The target is a DUF1064 domain-containing protein from unclassified Acidithiobacillales.

Target sequence: MKKKGPRVRNPRRKPDRYQNIEKHKHPDGTVCDSKRELKRYEELLLMQRAGVIRDLTVHPRYAITIGGTPIKIRSAGYPNGRHLTYVADFEYHDLERSKLVIEDVKMQSGFRTEVYKIKKALMEAMGYAITEY

Starting minibinder sequence: QTFLEKMAEIQDRTKREALRLLRKGGLKNPPLLEAFDVLHDIFSDLLRQRQRSGSPSGASPPPFDRALRILARRFRRFVRKLEREIRRR

In silico complex, binder last:
């Protein structure tokens, strides 16, 4: 059974993406951001079919909260603010360990932003481990 | 000096140092500038929320204090990264 985590339902407008868009599409319609992410997705699908994991979600979005309260940011033209969120590559329940797993790709040097690093640290301060693959 | 006063001082000092470095080296890295603005906003919002929710000492919610300590360390690391980039010319 999946615990209700910090995930949030936001109106989905994602205009702040970097451009060099190279799409890596799985036959089931899922679009991954890289060849490494697609390969991991295929591995996780096999594990789910084998009953090793369940509830596989791609690109899960989490509200970053401290003490249950969202962090609000106003920079970059949001005068009314928006809630700080973290997007991972995958989330699933590990049936063998009976625990929620949140996965994000291990970046090669030079590609992770400082914002990502603080978001990961805040998720960890919330008690959520981020597994880098 | 209270914990909140310490954190506010750290934020202010780190912001001033970052701005000084950005002016000295020019604006060479727009993604780095955006990251600075977002990090500062996160820190500001956390300070504001902690102040509103807090008992005077460290008796109020430890998650805010832990998050603020993490932010202070990350903000300082950001400034050191900025300093290294400027030194490379």
């Amino acid at each position: 059974m999946k615990k209700k985590g910090p995930r949030v339902r936001n109106p989905r407008r994602k205009p702040d993406r970097y451009q060099n868009i190279e799409k890596h599409k799985h036959p089931d319609g899922t679009v991954c951001d890289s060849k490494r992410e697609l390969k991991r997705y295929e591995e996780l699908l096999l594990m789910q079919r084998a009953g090793v994991i369940r509830d596989l979600t791609v690109h899960p979005r989490y509200a970053i909260t401290i003490g249950g309260t969202p962090i609000k940011i106003r920079s970059a033209g949001y005068p009314n603010g928006r809630h700080l969120t973290y997007v991972a590559d995958f989330e699933y329940h590990d049936l063998e360990r009976s625990k929620l797993v949140i996965e994000d790709v291990k970046m090669q040097s030079g590609f992770r932003t400082e914002v990502y690093k603080i978001k990961k640290a805040l998720m960890e301060a919330m008690g959520y481990a981020i597994t880098e693959y | 000096q209270t914990f909140l006063e310490k954190m506010a001082e750290i934020q202010d000092r780190t912001k001033r140092e970052a701005l000084r470095l950005l002016r000295k080296g020019g604006l060479k890295n727009p993604p780095l500038l955006e990251a600075f603005d977002v990090l500062h906003d996160i820190f500001s919002d956390l300070l504001r929320q902690r102040q509103r929710s807090g008992s005077p000492s460290g008796a109020s919610p430890p998650p805010f204090d832990r998050a603020l300590r993490i932010l202070a360390r990350r903000f300082r690391r950001f400034v050191r990264k900025l300093e290294r980039e400027i030194r490379r010319r």

All structures and changes in binding described here are computed predictions, not experimental observations.

What happens when the binder takes A35Y, D45W and I70Y together?

Predicted affinity decreases sharply. In the starting design, A35 grazes the target's V115, D45 lies against its I71 and hydrogen-bonds to its K72 backbone, and I70 rests on its A121. The variant cannot be placed reliably on the target. Three large aromatic side chains may crowd the interface, though none can be blamed individually.

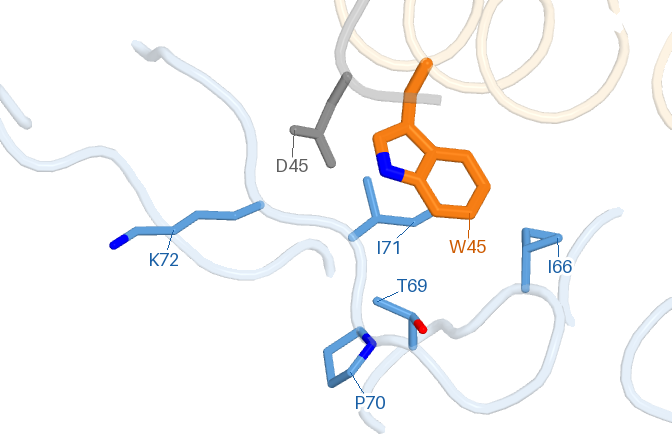
The binder's D45W near the target's I71 and K72, with the old side chain in gray, the new one in orange and target residues in blue. These views use one predicted model apiece and draw its polar contacts as dashes; a bond that most other predictions lack is treated as absent in the text.

How do L39V and D41M compare with the starting design?

The variant scores below it. On the binder's second helix, V39 still reaches the target's I118, as leucine did. M41 touches the target's I73 and R74, but cannot make the hydrogen bonds that aspartate made to R74 and S75. Losing those bonds may be the cost, though the shorter side chain at 39 could contribute.

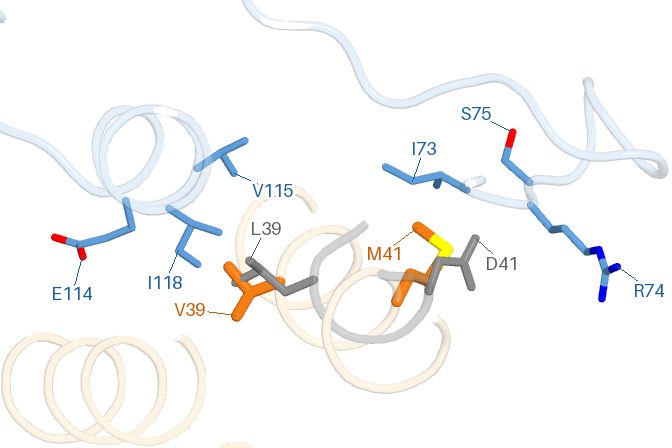
D41M and L39V with the target's I73, R74, S75 and I118.

What about D41T, F64R and L71R?

The result is a large predicted loss, with no dependable bound structure. On the binder's third helix, F64 had covered the target's I66 and G67, and L71 had met its I118. Arginines put charge against these nonpolar surfaces, which is probably unfavorable, and threonine may not reproduce the hydrogen bonds of D41.

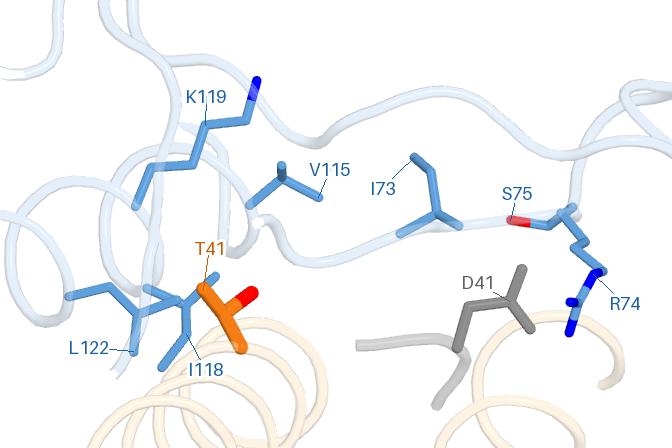
D41T near the target's I73, R74 and S75, with the variant laid onto the earlier design's pose.

What is the effect of L39M, D45I and L71F?

They are predicted to diminish binding greatly, and the variant's position on the target is uncertain. Both binder leucines had touched the target's I118, and their longer or bulkier replacements may not fit around it. Isoleucine at 45 also gives up the hydrogen bond to the target's K72 backbone.

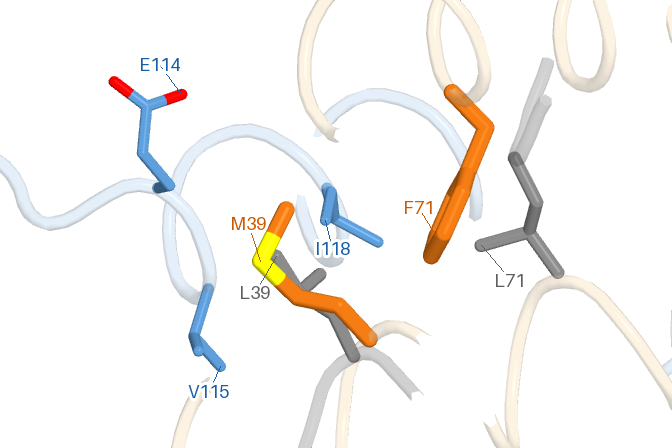
L39M and L71F with the target's E114, V115 and I118.

How does the binder respond to D45T and F64A?

Predicted affinity is about unchanged, and the starting design stays. T45 keeps contact with the target's I71 but drops the bond to K72, while A64 only brushes its I66. The binder's D41 also loses a hydrogen bond to the target's S75. Neither the aspartate at 45 nor the ring at 64 seems essential here.

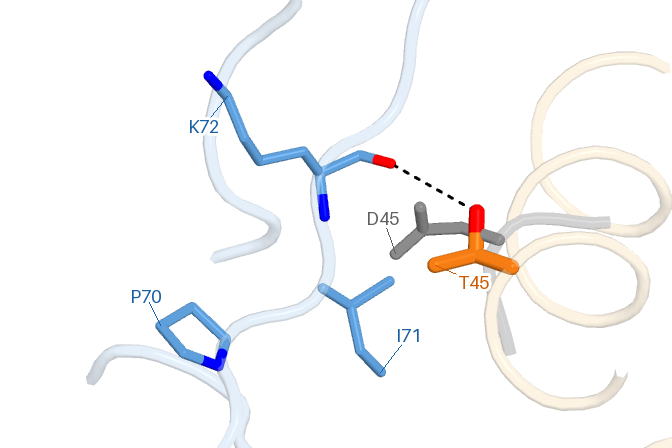
D45T with the target's P70, I71 and K72.

What do P31D and I42T do?

They bring a predicted gain, and the variant becomes the best design so far. P31 had no lasting contact, whereas D31 meets the target's T113. The smaller T42 keeps the target's I71 and exchanges L84 for L122. The binder's E34, A35 and V38 pick up the target's V115, E114 and L84, respectively, although a few contacts elsewhere lapse. The second helix may settle more closely, but the credit belongs to the pair.

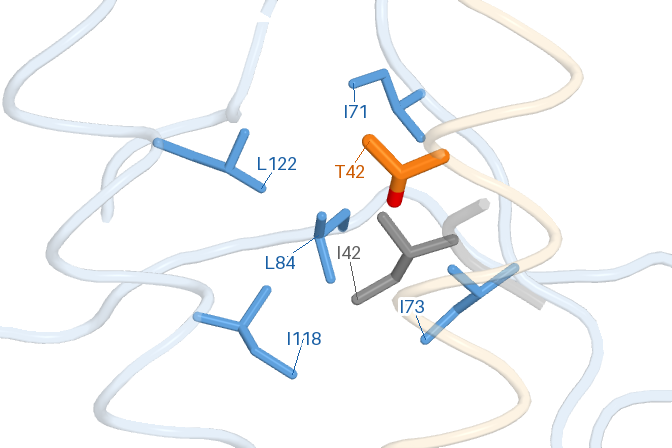
I42T with the target's I71, L84, I118 and L122.

With those mutations in place, how do E34Q, Q49Y and I70F fare?

The variant scores far below the best design so far. Q34 touches the target's V115 just as glutamate did. Y49, however, hardly reaches the target's T69, with which glutamine had formed a hydrogen bond, and F70 keeps the target's A121 but loses A125. The rings appear to fit these sites less well than the side chains they replace.

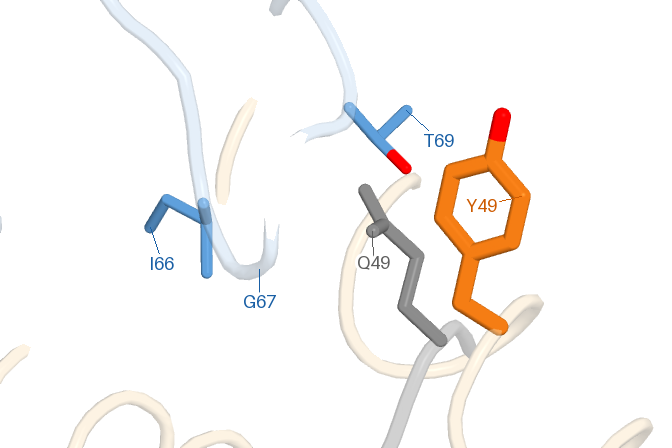
Q49Y with the target's I66, G67 and T69.

What follows from D37E and T42W?

Predicted affinity decreases steeply, and no trustworthy complex emerges. The binder's D37 had only skimmed the target's S75, and glutamate preserves its charge. T42 had sat against the target's I71 and L122, where tryptophan may be too large. That is the likelier cause, although the mutations are not tested separately.

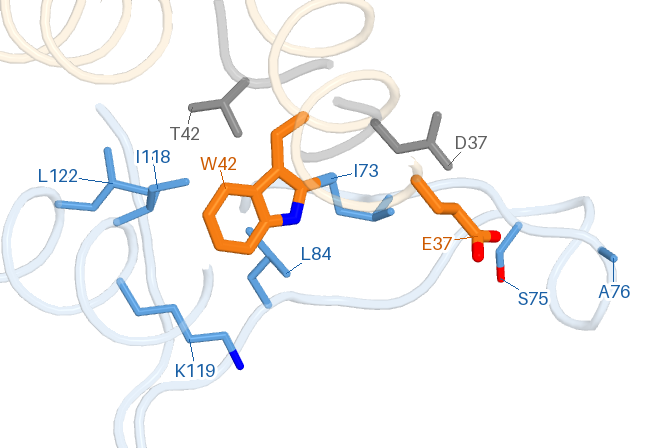
T42W and D37E with the target's S75, L84, I118 and L122.

How does the combination of L32V and D37F turn out?

It gives a predicted loss. V32 gives up leucine's faint contact with the target's E114, which the binder's A35 also leaves. F37 moves from aspartate's marginal contact with the target's S75 to lie against its R74. Meanwhile the binder's own R74 comes close to the target's K117, and repulsion between these positive charges may offset the new contact.

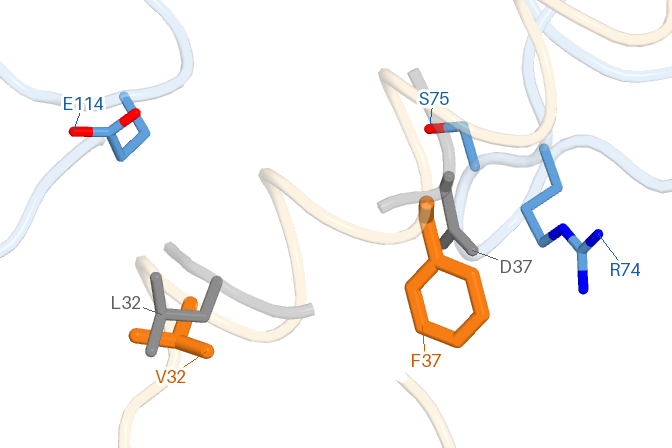
D37F and L32V with the target's R74, S75 and E114.

What if the binder carries L32A and A67V?

The variant scores about level with the best design so far and is not kept. A32 makes no consistent contact, and V67 touches the target's I66 as alanine did, so neither adds a partner. The binder's I70 and L71 lose the target's A125 and L122, apparently at little cost.

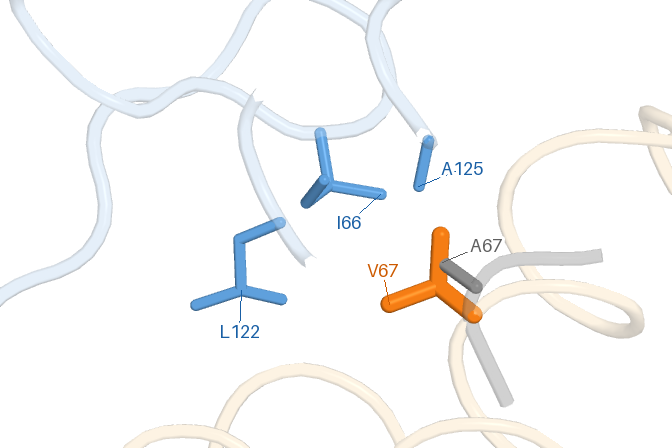
A67V with the target's I66, L122 and A125.

And if L32A is paired with A67M?

Predicted affinity increases, making this the best design so far. M67 reaches the target's A121 and L122, where alanine had met I66. The binder's A32 and N29 now touch the target's F111, and D31 forms a salt bridge with its R112, while E34, A35 and V38 each lose a contact. Since this variant differs from the previous one only at 67, methionine makes the difference alongside A32. Its long, flexible side chain probably suits the nonpolar face of the target's helix.

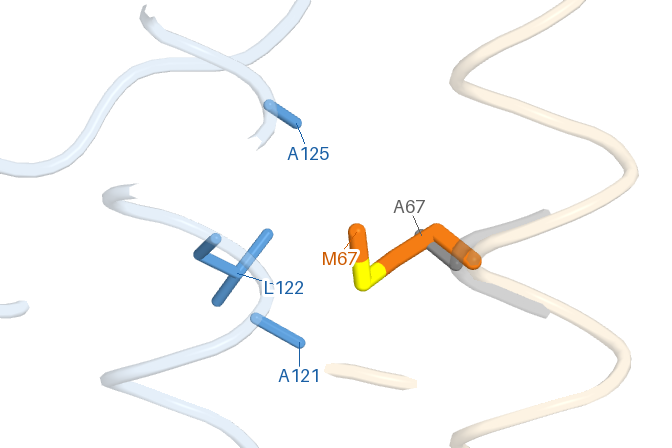
A67M with the target's A121, L122 and A125, with the old binder laid onto the new pose.

Building on that design, what do S60D and F64A change?

They are predicted to diminish binding. Binder loop position 60 stays clear of the target with either side chain, and A64 retains little of phenylalanine's contact with the target's I66. The binder's N29 and D31 also part from the target's F111 and R112. F64A was tolerated earlier alongside D45T, so either the ring matters more now or S60D has an indirect cost.

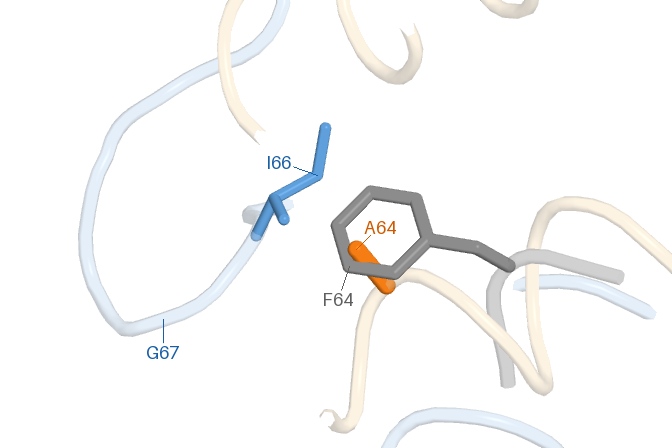
F64A with the target's I66 and G67.

Where do E9I, D45S and M67F lead?

The variant scores below the best design so far. Position 9, on the binder's first helix, remains away from the interface, and S45 loses aspartate's contact with the target's I71. F67 spreads over the target's I66, L122, A125 and M126, but the binder shifts, and N29 and D31 lose the target's F111 and R112. The rigid ring may win local contacts at the expense of the overall fit.

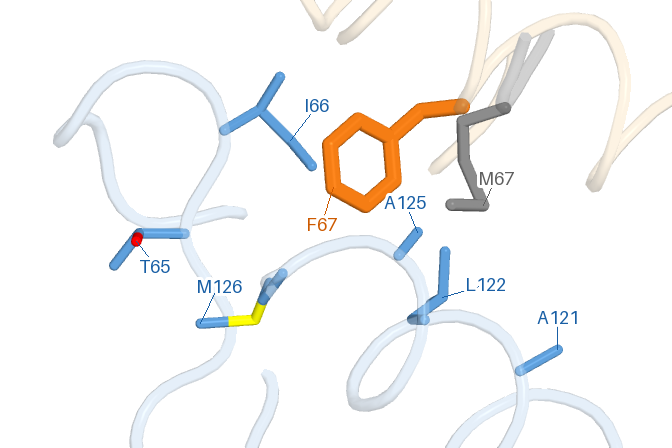
M67F with the target's I66, L122, A125 and M126.

What comes of L4A and Q49I?

A large predicted loss follows. Binder position 4 has no regular target partner before or after, though alanine could weaken the binder's own packing. I49 meets the target's I66 in place of T69, and the binder's N29 and D31 again lose their hold. Glutamine may suit the partly polar loop around T69 better, but the contacts do not fully explain so large a drop.

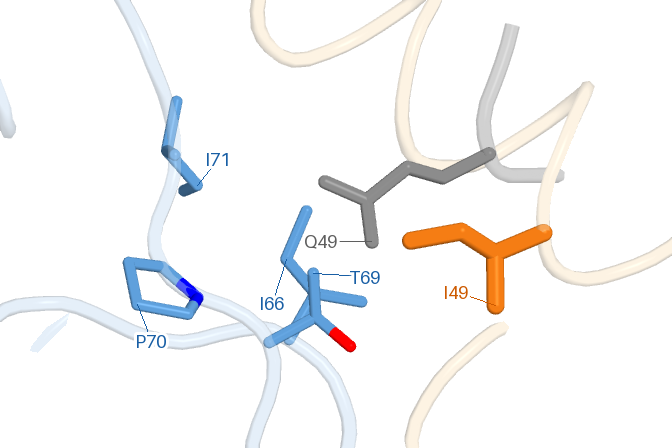
Q49I with the target's I66, T69, P70 and I71.

How do R66Y and E85F affect the design?

They are predicted to diminish binding severely, leaving the binding mode unresolved. On the binder's third helix, R66 had just reached the target's A125, and E85 had lain against its F111. Both mutations replace a flexible, charged side chain with a stiff ring, which may fit poorly or disturb charge pairing within the helix.

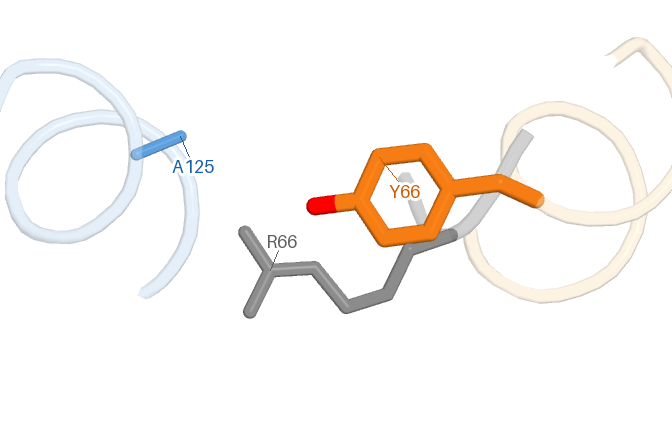
R66Y near the target's A125, with the variant laid onto the earlier design's pose.

What is the outcome of L33I, S60D and P63L?

The variant scores far below the best design so far. None of the original residues held the target steadily, and only L63 gains a partner, the target's A125. The binder's R66 adds a hydrogen bond to the A125 backbone, but N29 and D31 lose the target's F111 and R112. Removing proline near the start of the third helix may alter the binder's shape, though the cause is unclear.

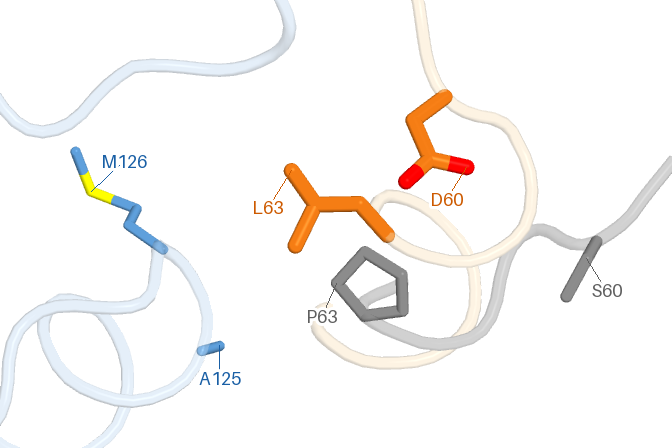
P63L and S60D with the target's A125 and M126.

What happens with K81L and L82F?

Predicted affinity decreases dramatically, and the variant has no reliable placement. The binder's K81 had hydrogen-bonded to the target's G110 backbone, lain along F111 and formed a salt bridge with E114. Leucine can make neither polar interaction. The binder's L82 had also touched F111, and a larger ring may crowd it.

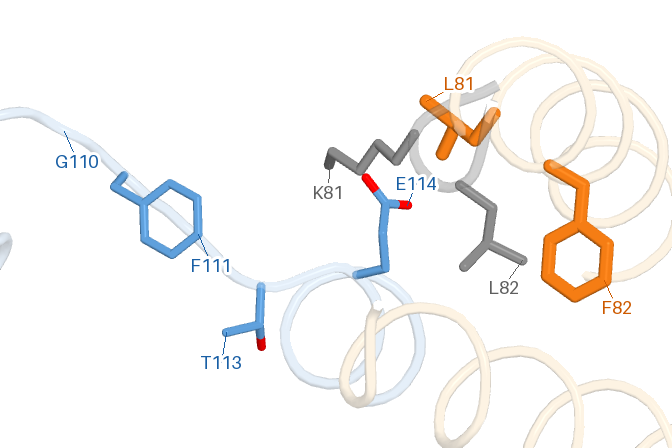
K81L and L82F with the target's G110, F111 and E114.

How about N29L and L39K?

This pair gives a heavy predicted loss, again without a well-defined complex. The binder's loop residue N29 had rested on the target's F111, and L39 had lightly touched its E114 and I118. Lysine might seem a match for E114, but it also brings charge toward the nonpolar I118. That, or a changed loop shape at 29, could be responsible.

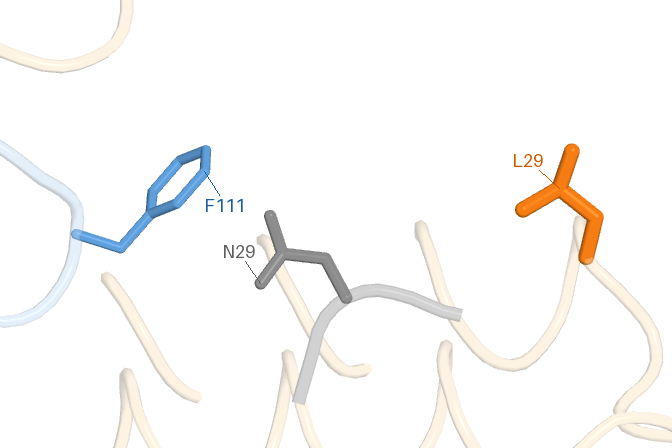
N29L near the target's F111, with the variant laid onto the earlier design's pose.

What do D45A, L46I and L71A do together?

They are predicted to boost binding, and all three are kept. I46 retains leucine's contact with the target's I66 and adds I71, while A45 and A71 only graze their former partners, the target's I71 and I118. The binder's T42 trades the target's I71 for L84 and I118, and D41 gains a salt bridge with the target's R74, although the binder's R77 loses one with E114. The smaller side chains may let the helices seat better, but no mutation is isolated.

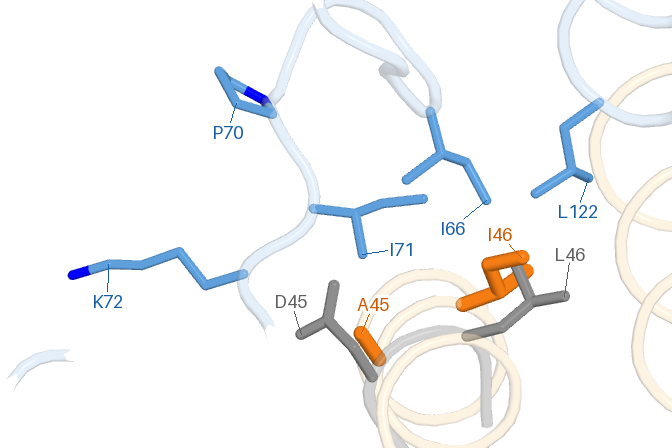
L46I and D45A with the target's I66, I71 and K72.

This variant is the best overall. With P31D, L32A, I42T, D45A, L46I, A67M and L71A, it scores far above the starting design and has a confidently predicted interface.

Final sequence: QTFLEKMAEIQDRTKREALRLLRKGGLKNPDALEAFDVLHDTFSAILRQRQRSGSPSGASPPPFDRMLRIAARRFRRFVRKLEREIRRR

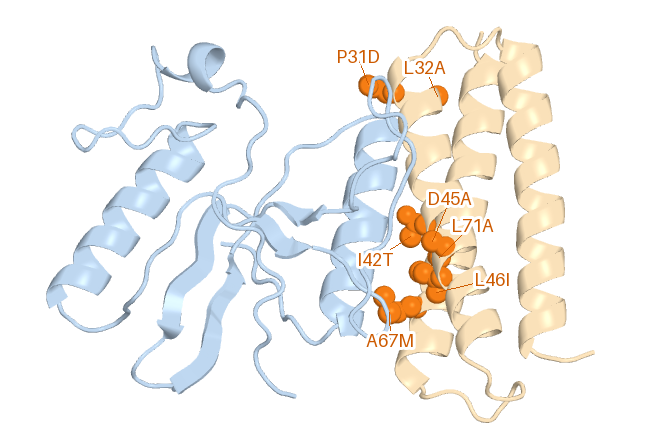
The final complex, with the target in pale blue, the binder in pale orange and side chains that differ from the start as orange spheres.

What does this target want from a binder?

The predictions favor closely fitted, mostly nonpolar side chains across the middle of the interface. The binder's V38 and L39 meet the target's V115 and I118, a compact T42 meets L84 and I118, and I46 and F64 cover I66. Flexible methionine at 67, with I70 beside it, suits the target's helix from A121 to M126. Alanine is enough at binder positions 32, 45 and 71.

Around this center, the predictions favor polar partners: aspartate at 31 for the target's R112, aspartates at 37 and 41 for its R74, glutamine at 49 beside its T69, and the binder's R74 and K81 near its E114. The binder's N29, A32, F78, K81, L82 and E85 surround the target's F111.

They disfavor new aromatic bulk, positive charge against the target's I66 or I118, and nonpolar replacements for the binder's D41, Q49 or K81, though these lessons come from combined mutations. An added local contact is no guarantee of a predicted gain, especially when contacts with the target's F111 and R112 are lost.